Interviewer: What is the target?

Designer: It is a SufE family protein from Ferrovibrio. The site is a patch of helices and neighbouring loops, with hydrophobic and charged side chains close together.

Interviewer: Here is the target sequence: MSEADIRAVQDEIIEDFGTFDDWMDRYRFLIDLGRGLPPYPDELRTDDWRVKGCINRAWLHGEARDGRVYYQASSESEIVAGLIALLLKVYSGRTPQEIVDTPPEFLQKIGVWENITSNRINGLNGMIALIQAVAKAELKAA

And here is the starting design, a 67-residue minibinder: SDEEEDEAYARMLMRPLRRIVAAYFKKNPGEKTPASPRRALRMMKEITEEMVEVKKEKRDKRKAAQQ

The two are predicted to dock like this:
């Protein structure tokens, strides 16, 4: 077992954010999630793993192991790190097919797209693109 | 002015920060919080700046749509 269903994890995130009425409180929850990210390996702070479109420095690395894709990430911005942490809760440890088949619909439902700046939107799209690209490459190699 | 409005909004957001932070961590007693007030203030400043900028962007979009 080890992991809840990928859609169930999204539903869980939607419920958690639903307990807060105020985006101030939602941002605090988001930043707290980002502070729980494990340390990112210094040797992976390279342009290949740099998140495109993100003004703040951010790195997101993905690697396939035993039929699943595992992601690591870091950012200078606590808000960006929080957004990364949400994506990793959903996608890390999943099969490439699960990742490709499951767009991050929870982001719309918790109101992220309407409540972050355009710079953050660009960075978030870059994160999603990189997550998907690794999964898609793994599917083609299989 | 728009600038005065944005400053007032930022002040409004920052005013209750300590009460909100304390309430959050009371609800999450096992949470590893920053011991330093500097970390707490940095978090809240980043949030405030983001929320103010989102407000500005929405205002700018409304003005552009009226042209």
């Amino acid at each position: 077992m080890s992991e809840a269903d990928i859609r169930a994890v999204q539903d869980e995130i939607i419920e958690d954010f639903g307990t807060f009425d105020d985006w101030m409180d939602r941002y605090r929850f988001l930043i707290d999630l980002g502070r729980g990210l494990p340390p990112y390996p210094d040797e992976l702070r390279t342009d290949d793993w740099r998140v495109k479109g993100c003004i703040n420095r951010a790195w997101l690395h993905g690697e396939a192991r035993d039929g699943r894709v595992y992601y690591q990430a870091s950012s200078e911005s606590e808000i960006v790190a929080g957004l990364i942490a949400l994506l990793l809760k959903v996608y890390s440890g999943r099969t490439p097919q699960e990742i490709v088949d499951t767009p991050p619909e929870f982001l719309q439902k918790i109101g992220v797209w309407e409540n972050i700046t355009s710079n953050r939107i660009n960075g978030l799209n870059g994160m999603i693109a990189l997550i998907q690209a690794v999964a898609k490459a793994e599917l083609k190699a299989a | 002015s728009d600038e005065e409005e944005d400053e007032a909004y930022a002040r409004m957001l920052m005013r209750p920060l300590r009460r909100i932070v304390a309430a959050y961590f009371k609800k999450n007693p096992g949470e590893k919080t920053p011991a330093s007030p500097r970390r707490a203030l940095r978090m809240m400043k980043e949030i405030t700046e983001e929320m103010v900028e989102v407000k500005k962007e929405k205002r700018d979009k409304r003005k552009a749509a009226q042209q």

How should we read the results?

Designer: All structures and binding outcomes here are computed predictions, and none has been measured. Each trial is compared with the current lead, the best design up to that point.

Interviewer: What does P16K/Y24F do to the starting design?

Designer: It is expected to help, and becomes the current lead. In the binder's first helix, Pro16 has no steady contact, whereas Lys16 forms a salt bridge with target Asp22 and lies against target Met24. Binder Phe24 gives up the tyrosine's contacts with target Arg28 and Asp32. The new charge pair may outweigh that loss, and removing a proline may steady the helix.

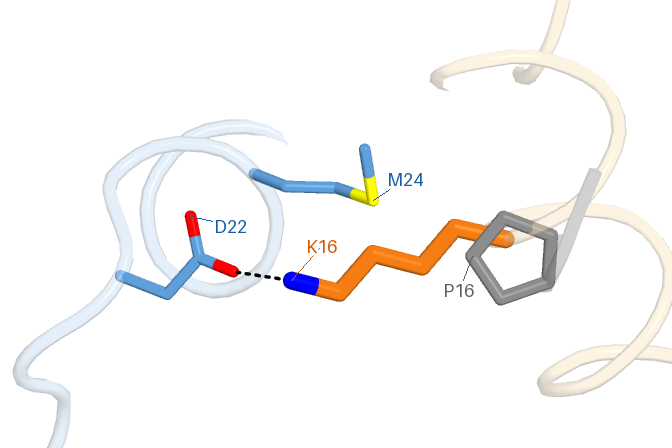
P16K beside target Asp22 and Met24, with the old side chain gray, the new one orange and target residues blue. Only one of the repeated predictions is pictured each time, with dashes for its possible hydrogen bonds; only those that persist from model to model count as bonds in the text.

Interviewer: How about R39W/M43N, in the second helix?

Designer: That is a far poorer predicted binder, with no reliable placement on the target. In the lead, binder Arg39 makes a backbone hydrogen bond to target Arg35, and binder Met43 rests on target Arg28 and Ile31. A polar asparagine may suit that greasy spot badly, or the tryptophan may be too bulky.

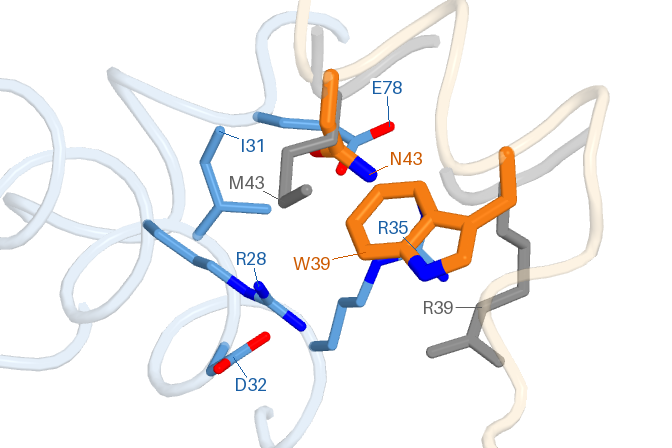
R39W/M43N near target Arg28, Ile31 and Arg35.

Interviewer: And L17R/E46Y?

Designer: It is expected to hurt badly, and the binder's position becomes uncertain. In the lead, binder Leu17 touches target Met24, while binder Glu46 hydrogen-bonds to target Ser77 and the backbone of Glu78 and Ile79. Tyrosine probably cannot reproduce those bonds, and arginine puts a charge beside a hydrophobic residue.

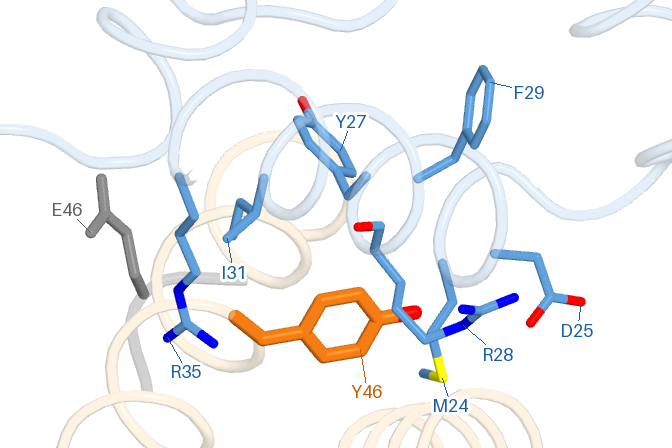
E46Y, laid onto the earlier design's pose, with target Tyr27, Arg28 and Ile31.

Interviewer: What happens with L13I/M43F?

Designer: The pair is predicted to be harmful. Binder Ile13 only grazes target Met24, which the leucine covers. Binder Phe43 keeps target Ile31 but loses Arg28. Both replacements remain hydrophobic, so the trouble may be shape.

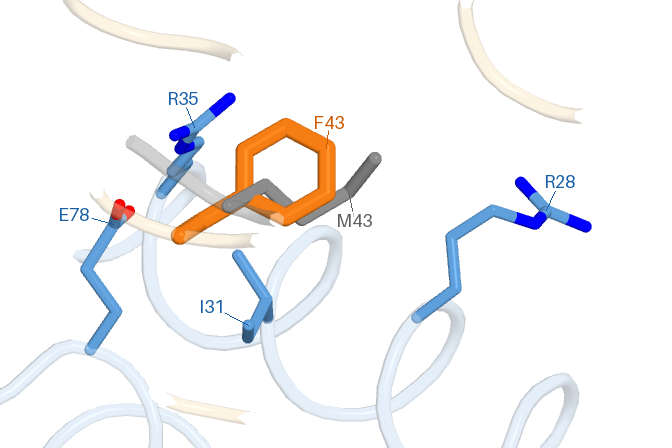
M43F near target Arg28 and Ile31.

Interviewer: And with L17E/E57S?

Designer: This is a much poorer predicted binder, without a dependable pose. The lead's Glu57 lies along target Thr117 and hydrogen-bonds to Ser118, including its backbone. Serine may be too short for that, while binder Glu17 would offer a charge to target Met24 in place of leucine.

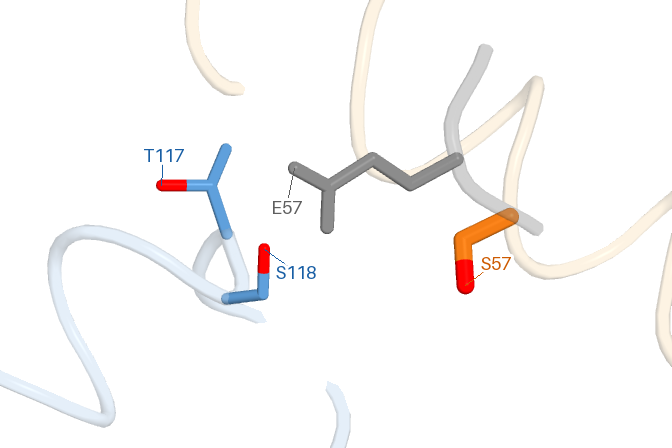
E57S beside target Thr117 and Ser118.

Interviewer: What about E50L/V54Y?

Designer: It is predicted to be very harmful, and no convincing complex emerges. The lead's Glu50 forms a salt bridge with target Arg120 and hydrogen bonds with Thr117, and leucine's side chain can do neither. Binder Val54 nestles against target Asn115, Ile116 and Thr117, where tyrosine may not fit.

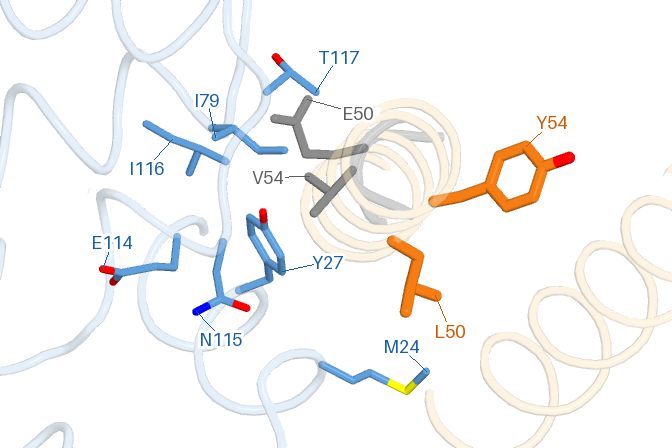
E50L/V54Y, laid onto the earlier design's pose, with target Tyr27, Asn115, Ile116 and Thr117.

Interviewer: How does K32R/E50D fare?

Designer: It is a better predicted binder and takes over as the current lead. Binder position 32, in a loop, has no steady contact either way. Binder Asp50 keeps the salt bridge to target Arg120 but drops the hydrogen bonds to Thr117. Meanwhile, binder Arg42 reaches target Glu76 and Glu78, and binder Lys58 bonds to target Asn115. Perhaps the shorter acid lets the helix settle differently.

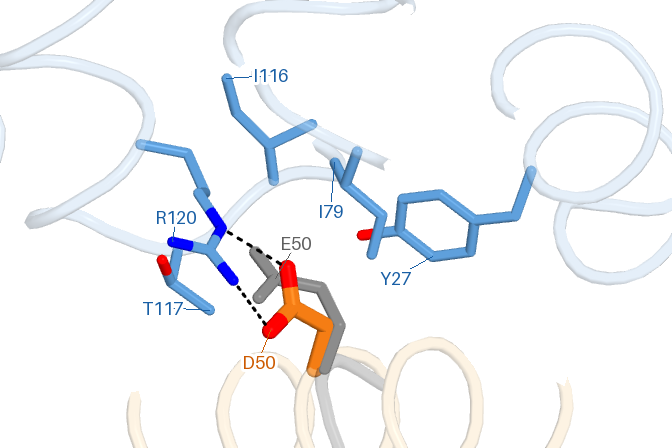
E50D among target Tyr27, Ile79, Thr117 and Arg120.

Interviewer: What does E46Y/D50S do?

Designer: It is expected to hurt greatly, leaving the pose unresolved. The binder loses both the acid that bonds to target Ser77, Glu78 and Ile79 and the acid that pairs with target Arg120. Either loss could be responsible.

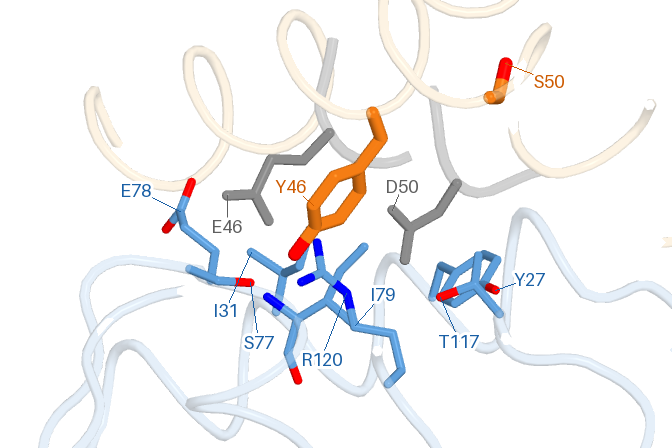
E46Y/D50S, laid onto the earlier design's pose, with target Ser77, Glu78, Ile79 and Arg120.

Interviewer: And D50S/E57K?

Designer: This too is a far poorer predicted binder that cannot be placed reliably. Binder Ser50 has no charge to offer target Arg120, and binder Lys57 cannot accept hydrogen bonds as the glutamate can at target Ser118.

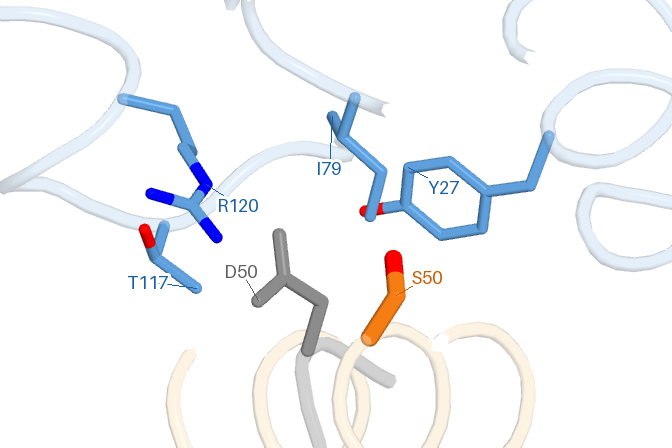
D50S, laid onto the earlier design's pose, with target Thr117 and Arg120.

Interviewer: What about D50Q/V54L?

Designer: It is expected to hurt. Binder Gln50 hydrogen-bonds to target Asn115, Thr117 and Arg120, but the salt bridge is gone. Binder Leu54 loses the valine's contact with target Ile116, and binder Lys58 lets go of target Asn115. Neutral hydrogen bonds may only partly substitute for the charge pair, though the leucine could also be the cause.

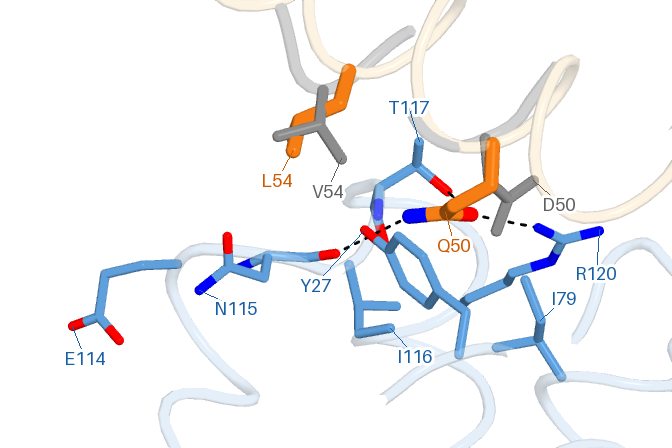
D50Q/V54L near target Asn115, Ile116, Thr117 and Arg120.

Interviewer: How does K16H/R42Q come out?

Designer: It is predicted to be strongly harmful. Binder His16 still touches target Met24 but has no salt bridge to Asp22. Binder Gln42 hardly reaches target Glu78, losing the arginine's salt bridge there and its bond to the Glu76 backbone. These acidic spots appear to prefer positive partners.

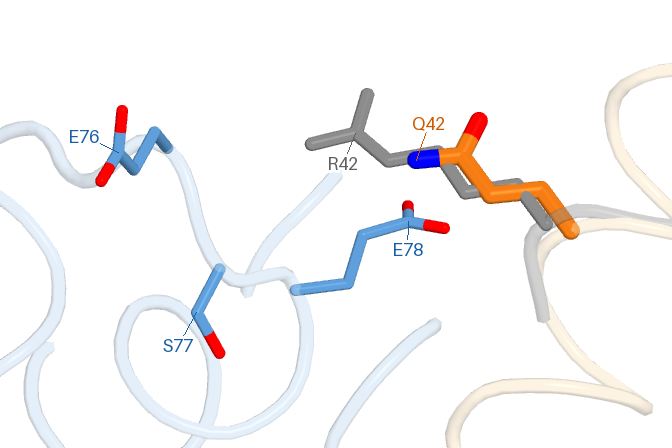
R42Q beside target Glu76, Ser77 and Glu78.

Interviewer: And P37L/R39A?

Designer: That is predicted to be helpful, and it becomes the current lead. Binder Ala39 keeps the backbone hydrogen bond to target Arg35 without placing another positive charge beside it, which plausibly eases repulsion. Binder position 37 has no steady contact before or after, so any contribution from leucine is probably through the helix itself.

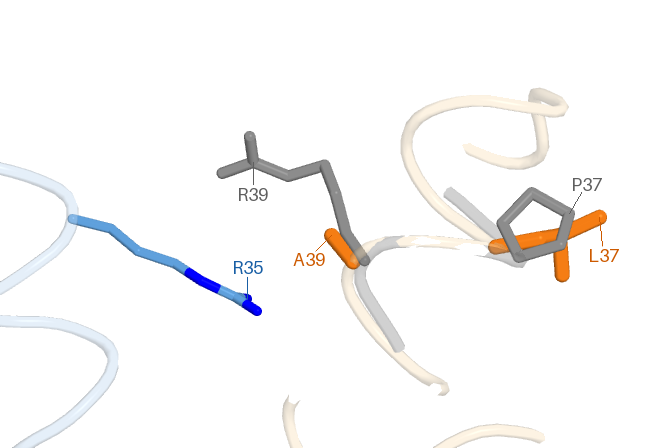
P37L/R39A with target Arg35.

Interviewer: What does K16I/D50E do?

Designer: It gives a much poorer predicted binder. Binder Ile16 retains target Met24 but cannot pair with Asp22. Binder Glu50 keeps target Arg120 and regains hydrogen bonds to Thr117, yet binder Leu17 loses target Met24 and Arg28, and binder Glu46 loses its bond to target Ser77. A local gain may be costing fit elsewhere.

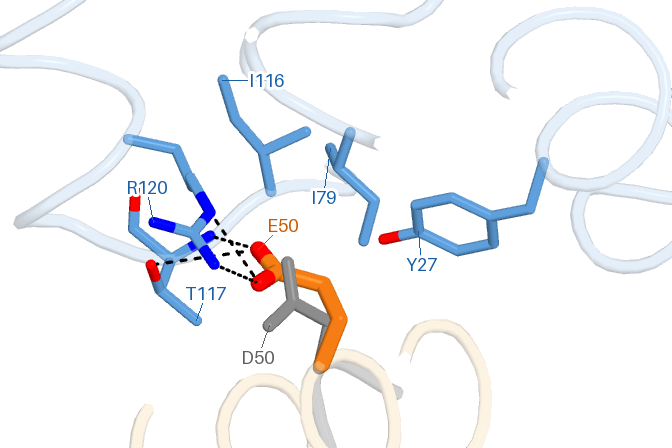
D50E among target Tyr27, Ile79, Thr117 and Arg120.

Interviewer: How about I20E/E57H?

Designer: It is expected to hurt considerably. Binder Glu20 gains a salt bridge with target Arg28, but also sits near the like charge of target Asp25. Binder His57 makes no steady contact, so the glutamate's hold on target Thr117 and Ser118 disappears. The new bridge apparently does not make up for these costs.

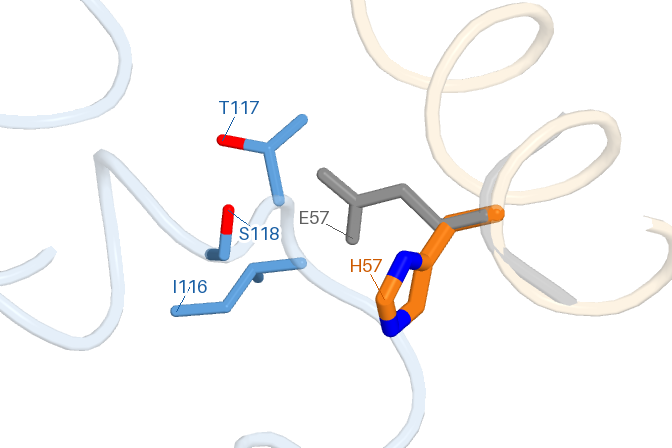
E57H beside target Ile116, Thr117 and Ser118.

Interviewer: And L13H/E46Q?

Designer: The pair is predicted to be very harmful, with no trustworthy pose. Glutamine removes the repulsion between binder Glu46 and target Glu78, but may be a weaker partner for that stretch of target backbone. Binder His13 also replaces a hydrophobic neighbour of target Met24, so the two effects cannot be separated.

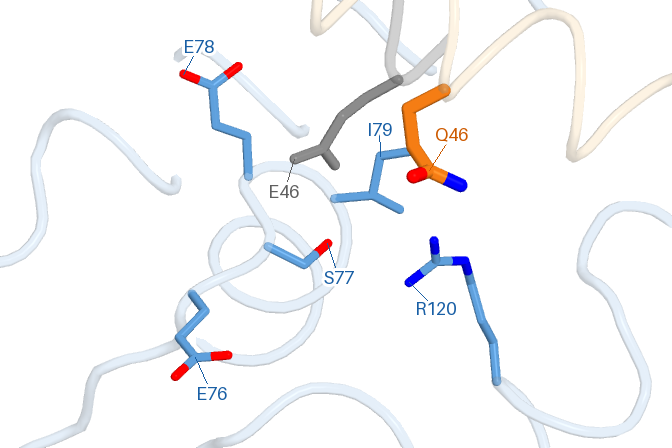
E46Q near target Ser77, Glu78 and Ile79.

Interviewer: What happens with K45I/D50E?

Designer: It is a far poorer predicted binder. Binder position 45 has no steady contact as either residue. Binder Glu50 again bonds to target Thr117, while binder Leu13 loses target Met24 and binder Arg42 loses its salt bridge to target Glu78. Together with the earlier trials, this suggests that the longer acid disturbs the wider fit, although it is never changed alone.

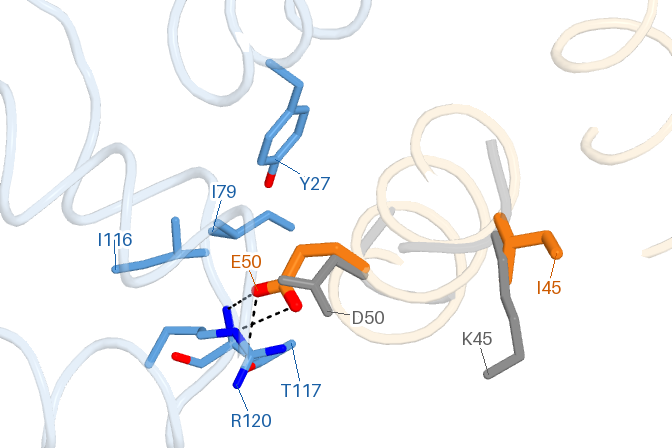
K45I/D50E with target Tyr27, Ile79, Thr117 and Arg120.

Interviewer: And K16L/E53D?

Designer: It is expected to hurt a great deal. Binder Leu16 touches target Met24 but gives up the Asp22 salt bridge, and the shorter binder Asp53 scarcely reaches target Thr117. Binder Leu17 also loses its contacts. Every variant that replaces Lys16 fares much worse, which points to its charge, though each carries another replacement.

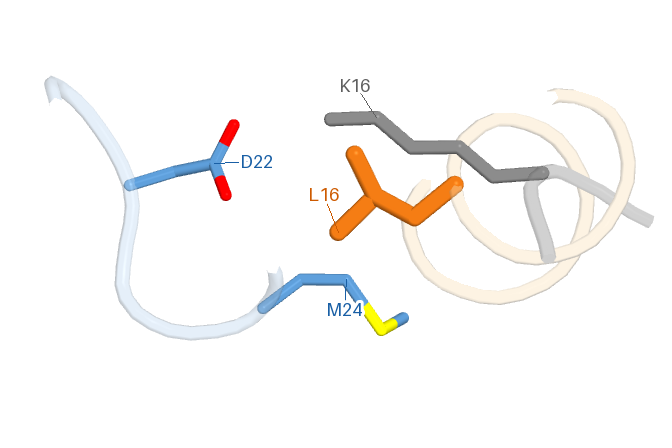
K16L beside target Asp22 and Met24.

Interviewer: Which design is best overall?

Designer: The one carrying P16K/Y24F, K32R/E50D and P37L/R39A. It is a far better predicted binder than the start, and its interface is modelled with confidence.

Its sequence is: SDEEEDEAYARMLMRKLRRIVAAFFKKNPGERTPASLRAALRMMKEITEDMVEVKKEKRDKRKAAQQ

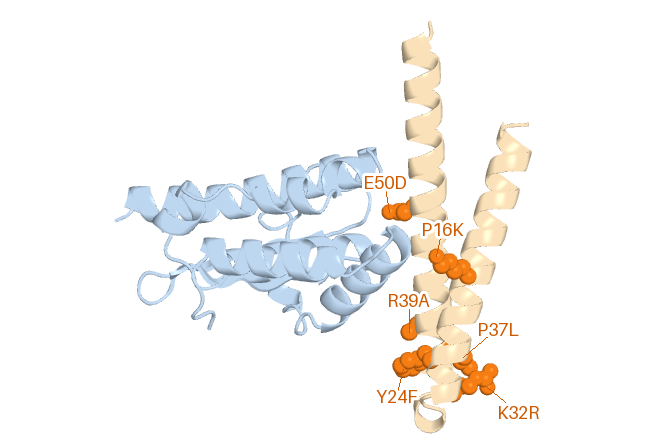
The whole final complex, with the target pale blue, the binder pale orange and side chains that differ from the start as orange spheres.

Interviewer: So what does this target want from a binder?

Designer: The predictions favor a hydrophobic core flanked by well-placed charges. Binder Leu13, Leu17, Ile20, Met43, Ile47 and Met51 cover the target's Trp23, Met24, Tyr27, Arg28 and Ile31, and a compact Val54 fits against target Asn115 to Thr117.

Around that core, they favor binder Lys16 for target Asp22, Arg42 for target Glu78, and the short acid Asp50 for target Arg120. Binder Glu46 bonds to target Ser77 through Ile79, while binder Glu53, Glu57 and Lys58 hold the target stretch from Glu114 to Ser118. Beside target Arg35, they favor a small neutral residue at binder position 39.

They argue against polar replacements in the core, extra bulk at binder positions 43 and 54, and removing those charged partners. Since the replacements come in pairs, each single preference remains an inference.